Q: The target is a bacterial peptidase A2 domain-containing protein, with this sequence: MQFIEHDGLIFIPITLGYNSKSYQVTDCILDTGSAGTIIDVDLIGFNPKIPGILKRLHGIGGHQDVVAQQVDFIKIENCRLENILVEFGDLKNSYGIKGILGTNLLRFMNFYLNFNQREIEFFFNE

The starting nanobody, numbered sequentially along its chain, is: QVQLVESGGGLVQAGGSLRLSCAASGSISNIFQMGWYRQAPGKQRELVAAILEGNARMYADSVKGRFTLSRDNAKNTVYLQMNSLKPEDTAVYYCNVKIRDSYWGQGTQVTVSS

Predicted starting complex, target first:
Amino acid sequence: MQFIEHDGLIFIPITLGYNSKSYQVTDCILDTGSAGTIIDVDLIGFNPKIPGILKRLHGIGGHQDVVAQQVDFIKIENCRLENILVEFGDLKNSYGIKGILGTNLLRFMNFYLNFNQREIEFFFNE
Amino acid sequence: QVQLVESGGGLVQAGGSLRLSCAASGSISNIFQMGWYRQAPGKQRELVAAILEGNARMYADSVKGRFTLSRDNAKNTVYLQMNSLKPEDTAVYYCNVKIRDSYWGQGTQVTVSS
Repeated sequence: MQFIEHDGLIFIPITLGYNSKSYQVTDCILDTGSAGTIIDVDLIGFNPKIPGILKRLHGIGGHQDVVAQQVDFIKIENCRLENILVEFGDLKNSYGIKGILGTNLLRFMNFYLNFNQREIEFFFNE
Repeated sequence: QVQLVESGGGLVQAGGSLRLSCAASGSISNIFQMGWYRQAPGKQRELVAAILEGNARMYADSVKGRFTLSRDNAKNTVYLQMNSLKPEDTAVYYCNVKIRDSYWGQGTQVTVSS
């Protein structure tokens, strides 16, 4: 698939299945330095009745409270991942970033980055 | 090291169902991934479904809603329930187990007639 590079960040689209609805999240960064996958809570109809874990994430600029919930699925290209925890938090001040794809998700994939062609290929065949 | 026993392939009419099984034995501690790949003639081998570490599951989009992967942890066995089969599902289905290395079964033929 094509990716967008902006300010040294790699943006790719995903599909999020949450609370029986499907959402296209187009501005997700690929972030091997993040342990968790974070989605802007304002993109979805957050349902507090779904079991969740309140967490405090720490970064250079302070802290961020999130609620981790299991989502219905995450889809990247032709592969659908189920039983994945996603952290929902406020990303409105994150330079247009609407999601952060961290290693809790990326560890199950192999992928190849081609910066010359701005392509990423995900390999599920191994 | 690791032994895989596959069963359940065969010939079925379109719209029918099959259930594949793959039992793993031997040095099977710390299984990272266990599941099924398939290869049709003239095509590359592709993922069908896998159970991952932490109970995450991965499915090819082409089998969404038709195939269901399940596991019996006591037997280290995965099952692939294949419903609403189509001629396009015709392939050799391979069991795969990943620990540190990747282990493959011999393959089981699934043929779906129109």

A: Nothing here is measured in a lab: a model predicts every structure and judges every mutation's effect.

Q: What does E53→Y do in the binder's CDR2?

A: E53 has no known partners, because the model cannot place the starting nanobody reliably. The mutation is predicted to destabilize the complex. Placement stays uncertain with tyrosine, so contacts offer no explanation.

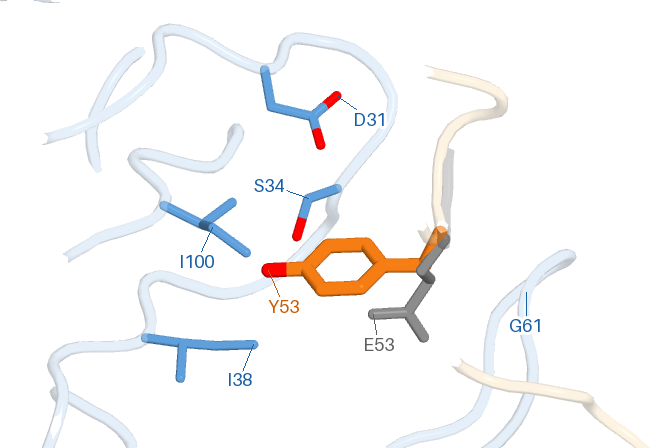
E53→Y with the old binder laid onto the new pose, showing the old side chain in gray, the new in orange, and target D31, S34, I38, G61 and I100 in blue. These views use one predicted model apiece and draw its polar contacts as dashes; the text counts only contacts that most of the models share.

Q: And N55→A, in the same loop?

A: N55 likewise has no assignable contacts. Trimming it to a methyl group is predicted to destabilize the complex. The docking remains unresolved, and the cause is unclear.

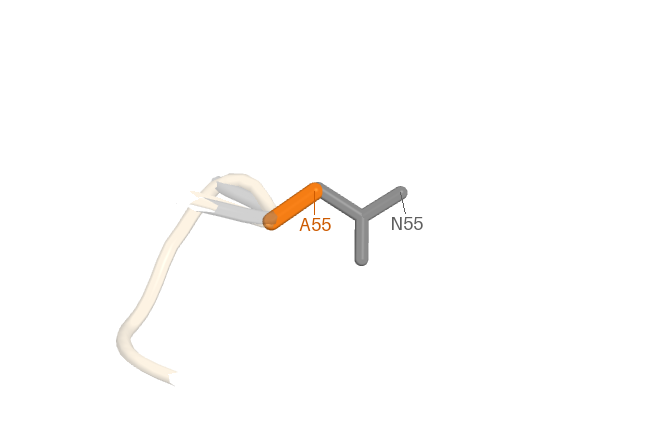
N55→A, with no target residue near enough to draw.

Q: How does L52→I fare?

A: What this CDR2 leucine touches is also unknown at this stage. The model predicts a less stable complex, so the starting design remains the incumbent. Isoleucine branches closer to the backbone, but without a dependable pose that difference cannot be tied to the target.

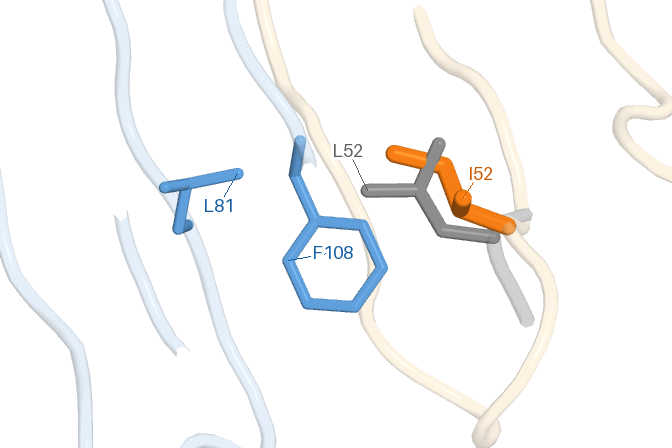
L52→I with target L81 and F108.

Q: What about A56→I?

A: A56, also in CDR2, has no established partner. This mutation is predicted to stabilize the complex, and the variant becomes the incumbent. A credible pose emerges, with I56 against target L81 and F108. The larger hydrocarbon side chain probably covers a hydrophobic patch more fully than alanine can.

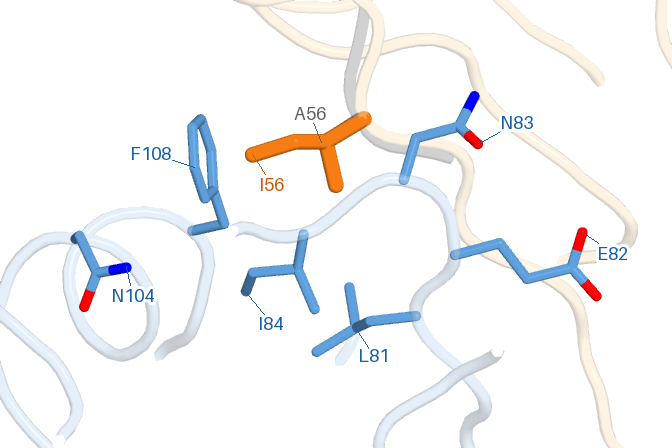
A56→I with target L81, E82, N83, I84, N104 and F108.

Q: What happens with F32→Y in CDR1?

A: In the incumbent, F32 rests against target F108. Tyrosine is predicted to destabilize the complex, and the binder loses its defined placement. The only addition is a hydroxyl, which may be crowded or lack a hydrogen-bond partner beside that aromatic ring.

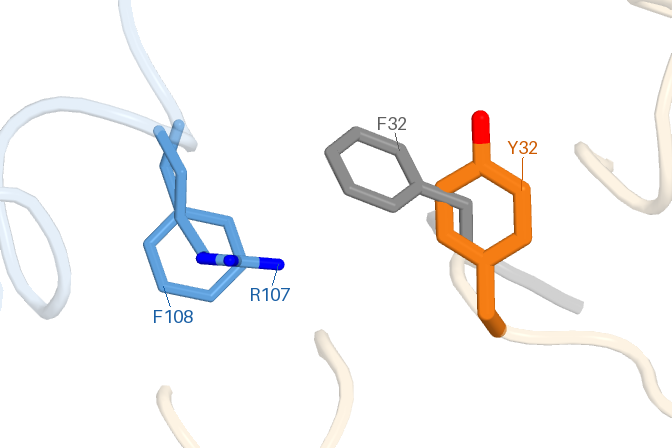
F32→Y with target R107 and F108.

Q: And its neighbor, Q33→K?

A: Q33 makes no consistent contact with the target. Lysine is predicted to stabilize the complex, so it joins I56 in the incumbent. K33 hydrogen-bonds to the backbone of E126, the last residue of the target chain shown. Its length likely helps it reach, and its positive charge may suit that acidic end.

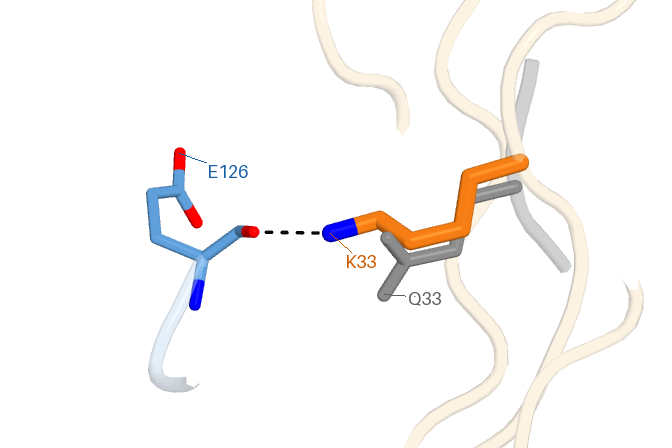
Q33→K with target E126.

Q: What does R57→A do in CDR2?

A: R57 forms a backbone-to-backbone hydrogen bond with target E82. Alanine is predicted to destabilize the complex greatly, leaving no trustworthy pose. It has the same backbone groups, so that bond alone cannot explain the result. Perhaps so small a side chain supports the local conformation poorly.

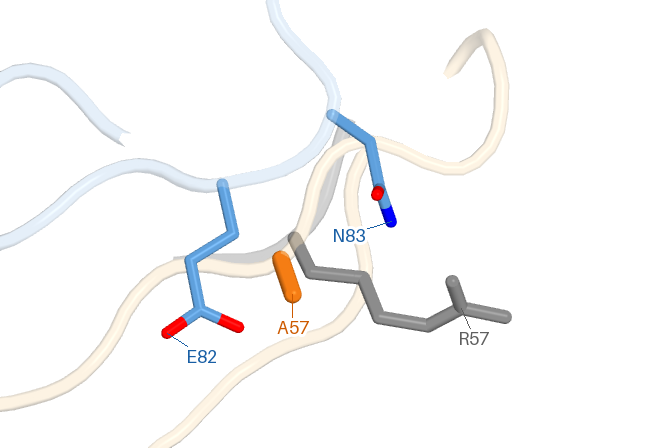
R57→A with target E82 and N83.

Q: How about M58→Y, one position along?

A: M58 lies against target C79, L81 and F124. The prediction is a large loss of stability, and the model can no longer settle on a pose. Flexible methionine can bend among these hydrophobic residues, whereas a rigid ring with a polar tip probably fits badly.

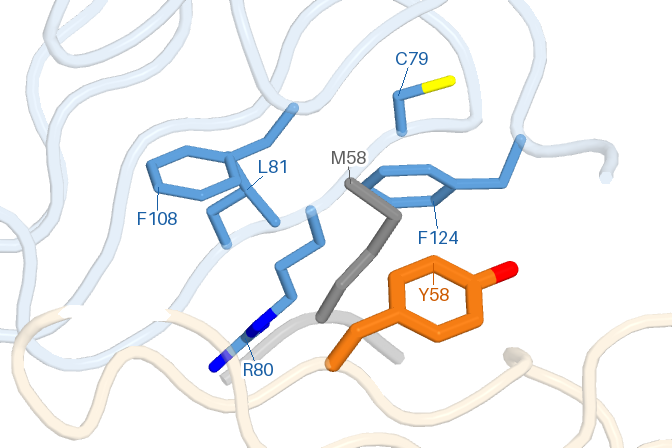
M58→Y with target C79, R80, L81, F108 and F124.

Q: What is the effect of I56→H?

A: In the incumbent, which carries K33, I56 contacts target I84 and F108. Histidine is predicted to destabilize the complex severely. The placement becomes uncertain, plausibly because a flat, polar ring is a poor substitute for hydrocarbon on this patch.

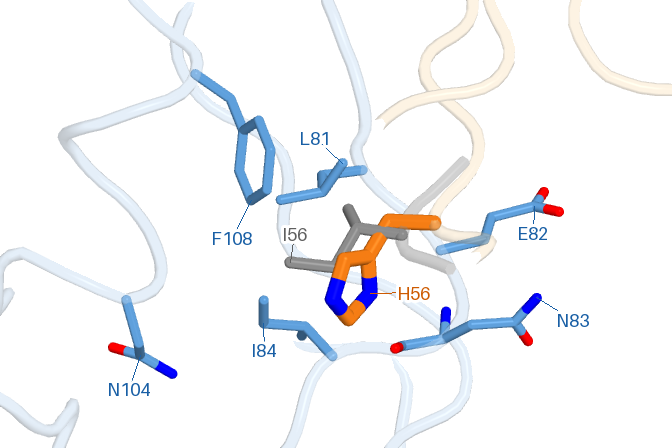
I56→H with target L81, E82, N83, I84, N104 and F108.

Q: How does L52→I behave with I56 and K33 present?

A: L52 now has an identifiable partner, target F108. Here the swap is predicted to destabilize the complex greatly, and no reliable pose survives. Leucine and isoleucine are equally large and similarly hydrophobic, so side-chain shape or backbone preference likely makes the difference.

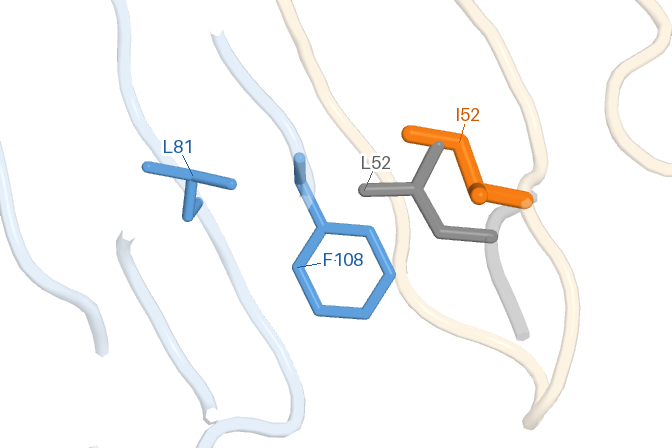
L52→I with target L81 and F108.

Q: What does I56→A show?

A: This restores the original residue where isoleucine touches target I84 and F108. It is predicted to destabilize the complex. A56 still meets F108 but no longer reaches I84, which suggests that isoleucine's extra carbons contribute even with K33 in place.

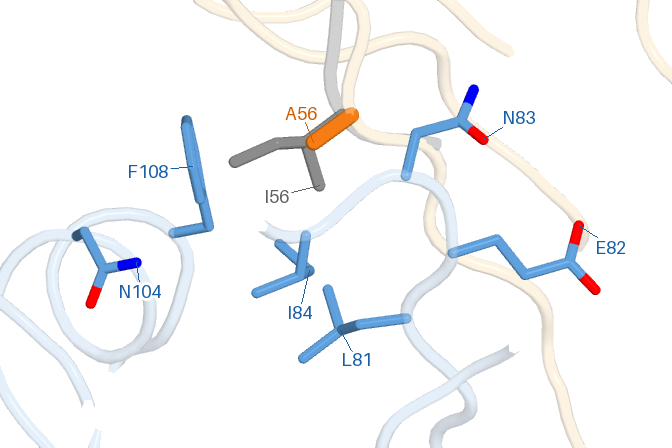
I56→A with target L81, E82, N83, I84, N104 and F108.

Q: And I56→W?

A: Tryptophan replaces the same contacts with target I84 and F108, and the predicted destabilization is large. The model finds no convincing arrangement, perhaps because the double ring is too bulky. Together, the variants at 56 point to a site suited to a medium-sized aliphatic group.

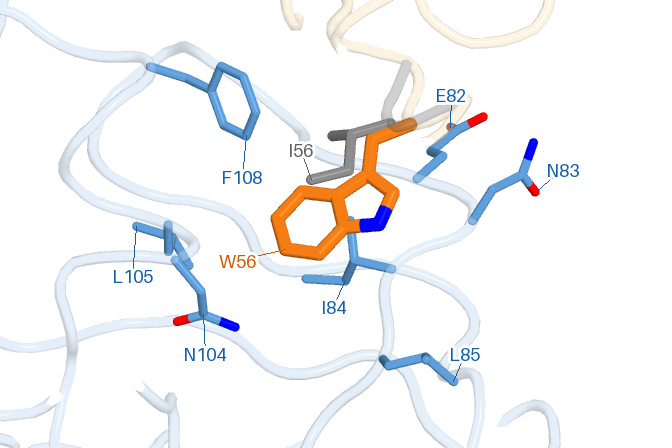
I56→W with target E82, N83, I84, L85, N104, L105 and F108.

Q: What comes of M58→L?

A: The methionine touches target C79, L81 and F124. Leucine is predicted to destabilize the complex. It keeps L81 and F124 but loses C79. Elsewhere, binder K33 and Y37 gain hydrogen bonds to the backbone of target N125, and binder I56 picks up target L81. These gains evidently do not compensate, possibly because the shorter, branched side chain fills the site less well.

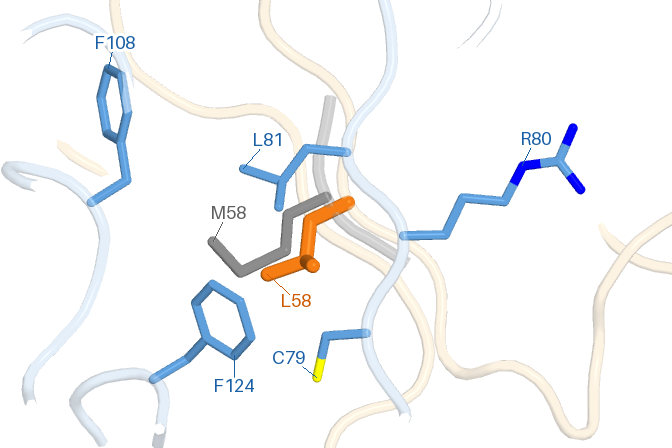
M58→L with target C79, R80, L81, F108 and F124.

Q: What about L52→E?

A: This puts an acid where leucine meets target F108. Predicted stability falls sharply, and the pose is no longer well defined. A carboxylate is costly to strip of water, and a phenyl ring probably offers it little in return.

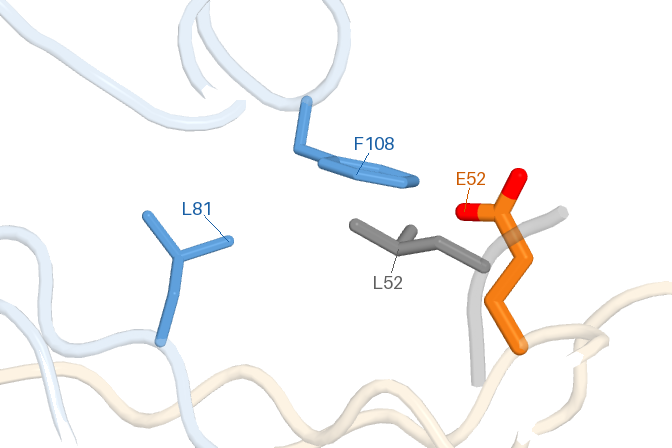
L52→E with target L81 and F108.

Q: How does R57→L turn out?

A: The arginine's contact is its backbone hydrogen bond with target E82. Leucine is predicted to stabilize the complex greatly and is carried into the incumbent. L57 makes the same bond, so the contacts do not explain the gain. Losing the charge cannot be the whole reason, since alanine loses it too. Leucine may better support an extended backbone alongside the target's strand.

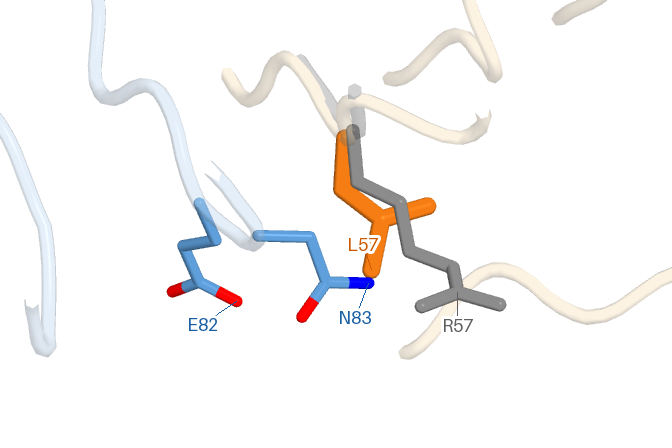
R57→L with target E82 and N83.

Q: And M58→K?

A: With L57 in place, M58 touches target C79 and L81. Lysine is predicted to destabilize the complex greatly. K58 keeps both contacts, but binder F32 loses target R107 and F108. Binder Y37 shifts its hydrogen bond from the backbone of target E126 to that of N125, and binder I56 gains target N83. Lysine has a similar reach to methionine, but its charge in a hydrophobic site may push the interface out of position.

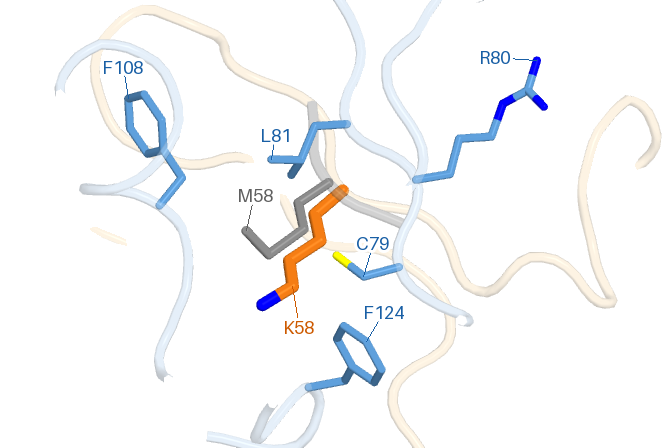
M58→K with target C79, R80, L81, F108 and F124.

Q: Which design comes out best overall?

A: The incumbent, Q33→K/A56→I/R57→L, is predicted to form a far more stable complex than the starting nanobody, with a confidently modelled interface. Its sequence is: QVQLVESGGGLVQAGGSLRLSCAASGSISNIFKMGWYRQAPGKQRELVAAILEGNILMYADSVKGRFTLSRDNAKNTVYLQMNSLKPEDTAVYYCNVKIRDSYWGQGTQVTVSS

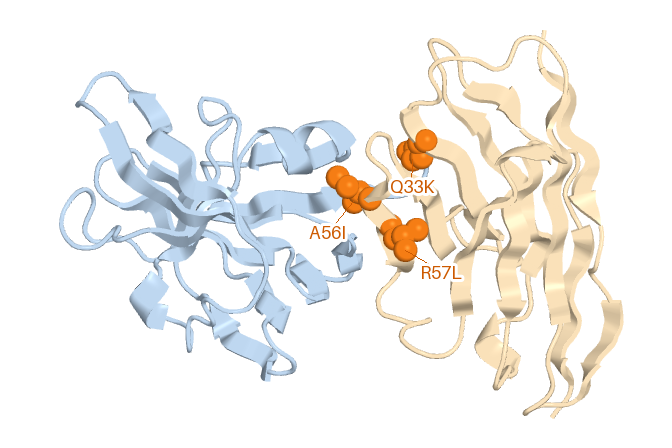
The whole final complex, with the target in pale blue, the binder in pale orange and the side chains that differ from the start as orange spheres.

Q: What does this target want from a binder?

A: The predictions favor hydrophobic packing beside a run of backbone hydrogen bonds. Binder F32, L52, E53 and I56 gather around target F108, with I56 also reaching I84, while binder M58 covers target C79 and L81. Binder L57, Y59 and D61 pair backbones with target E82, R80 and N78, respectively, and binder N55 hydrogen-bonds to target N83.

At the end of the target chain, binder K33 and framework Y37 hydrogen-bond to E126, binder R45 to N125, and binder L47 to F124, all through the target's backbone. Binder E53 and D61 add salt bridges to target R107 and K75. The framework positions are not varied, so their individual importance is unknown.

Among the side chains tried, the predictions favor phenylalanine at binder position 32, long, positive lysine at 33, leucine at 52 and 57, mid-sized isoleucine at 56 and flexible methionine at 58, with E53 and N55 retained. They disfavor charge at 52 or 58, rings at 56 or 58, and alanine at 56 or 57. Even conservative swaps, such as tyrosine at 32, isoleucine at 52 or leucine at 58, are predicted to cost stability, which suggests that shape matters here as well as hydrophobicity.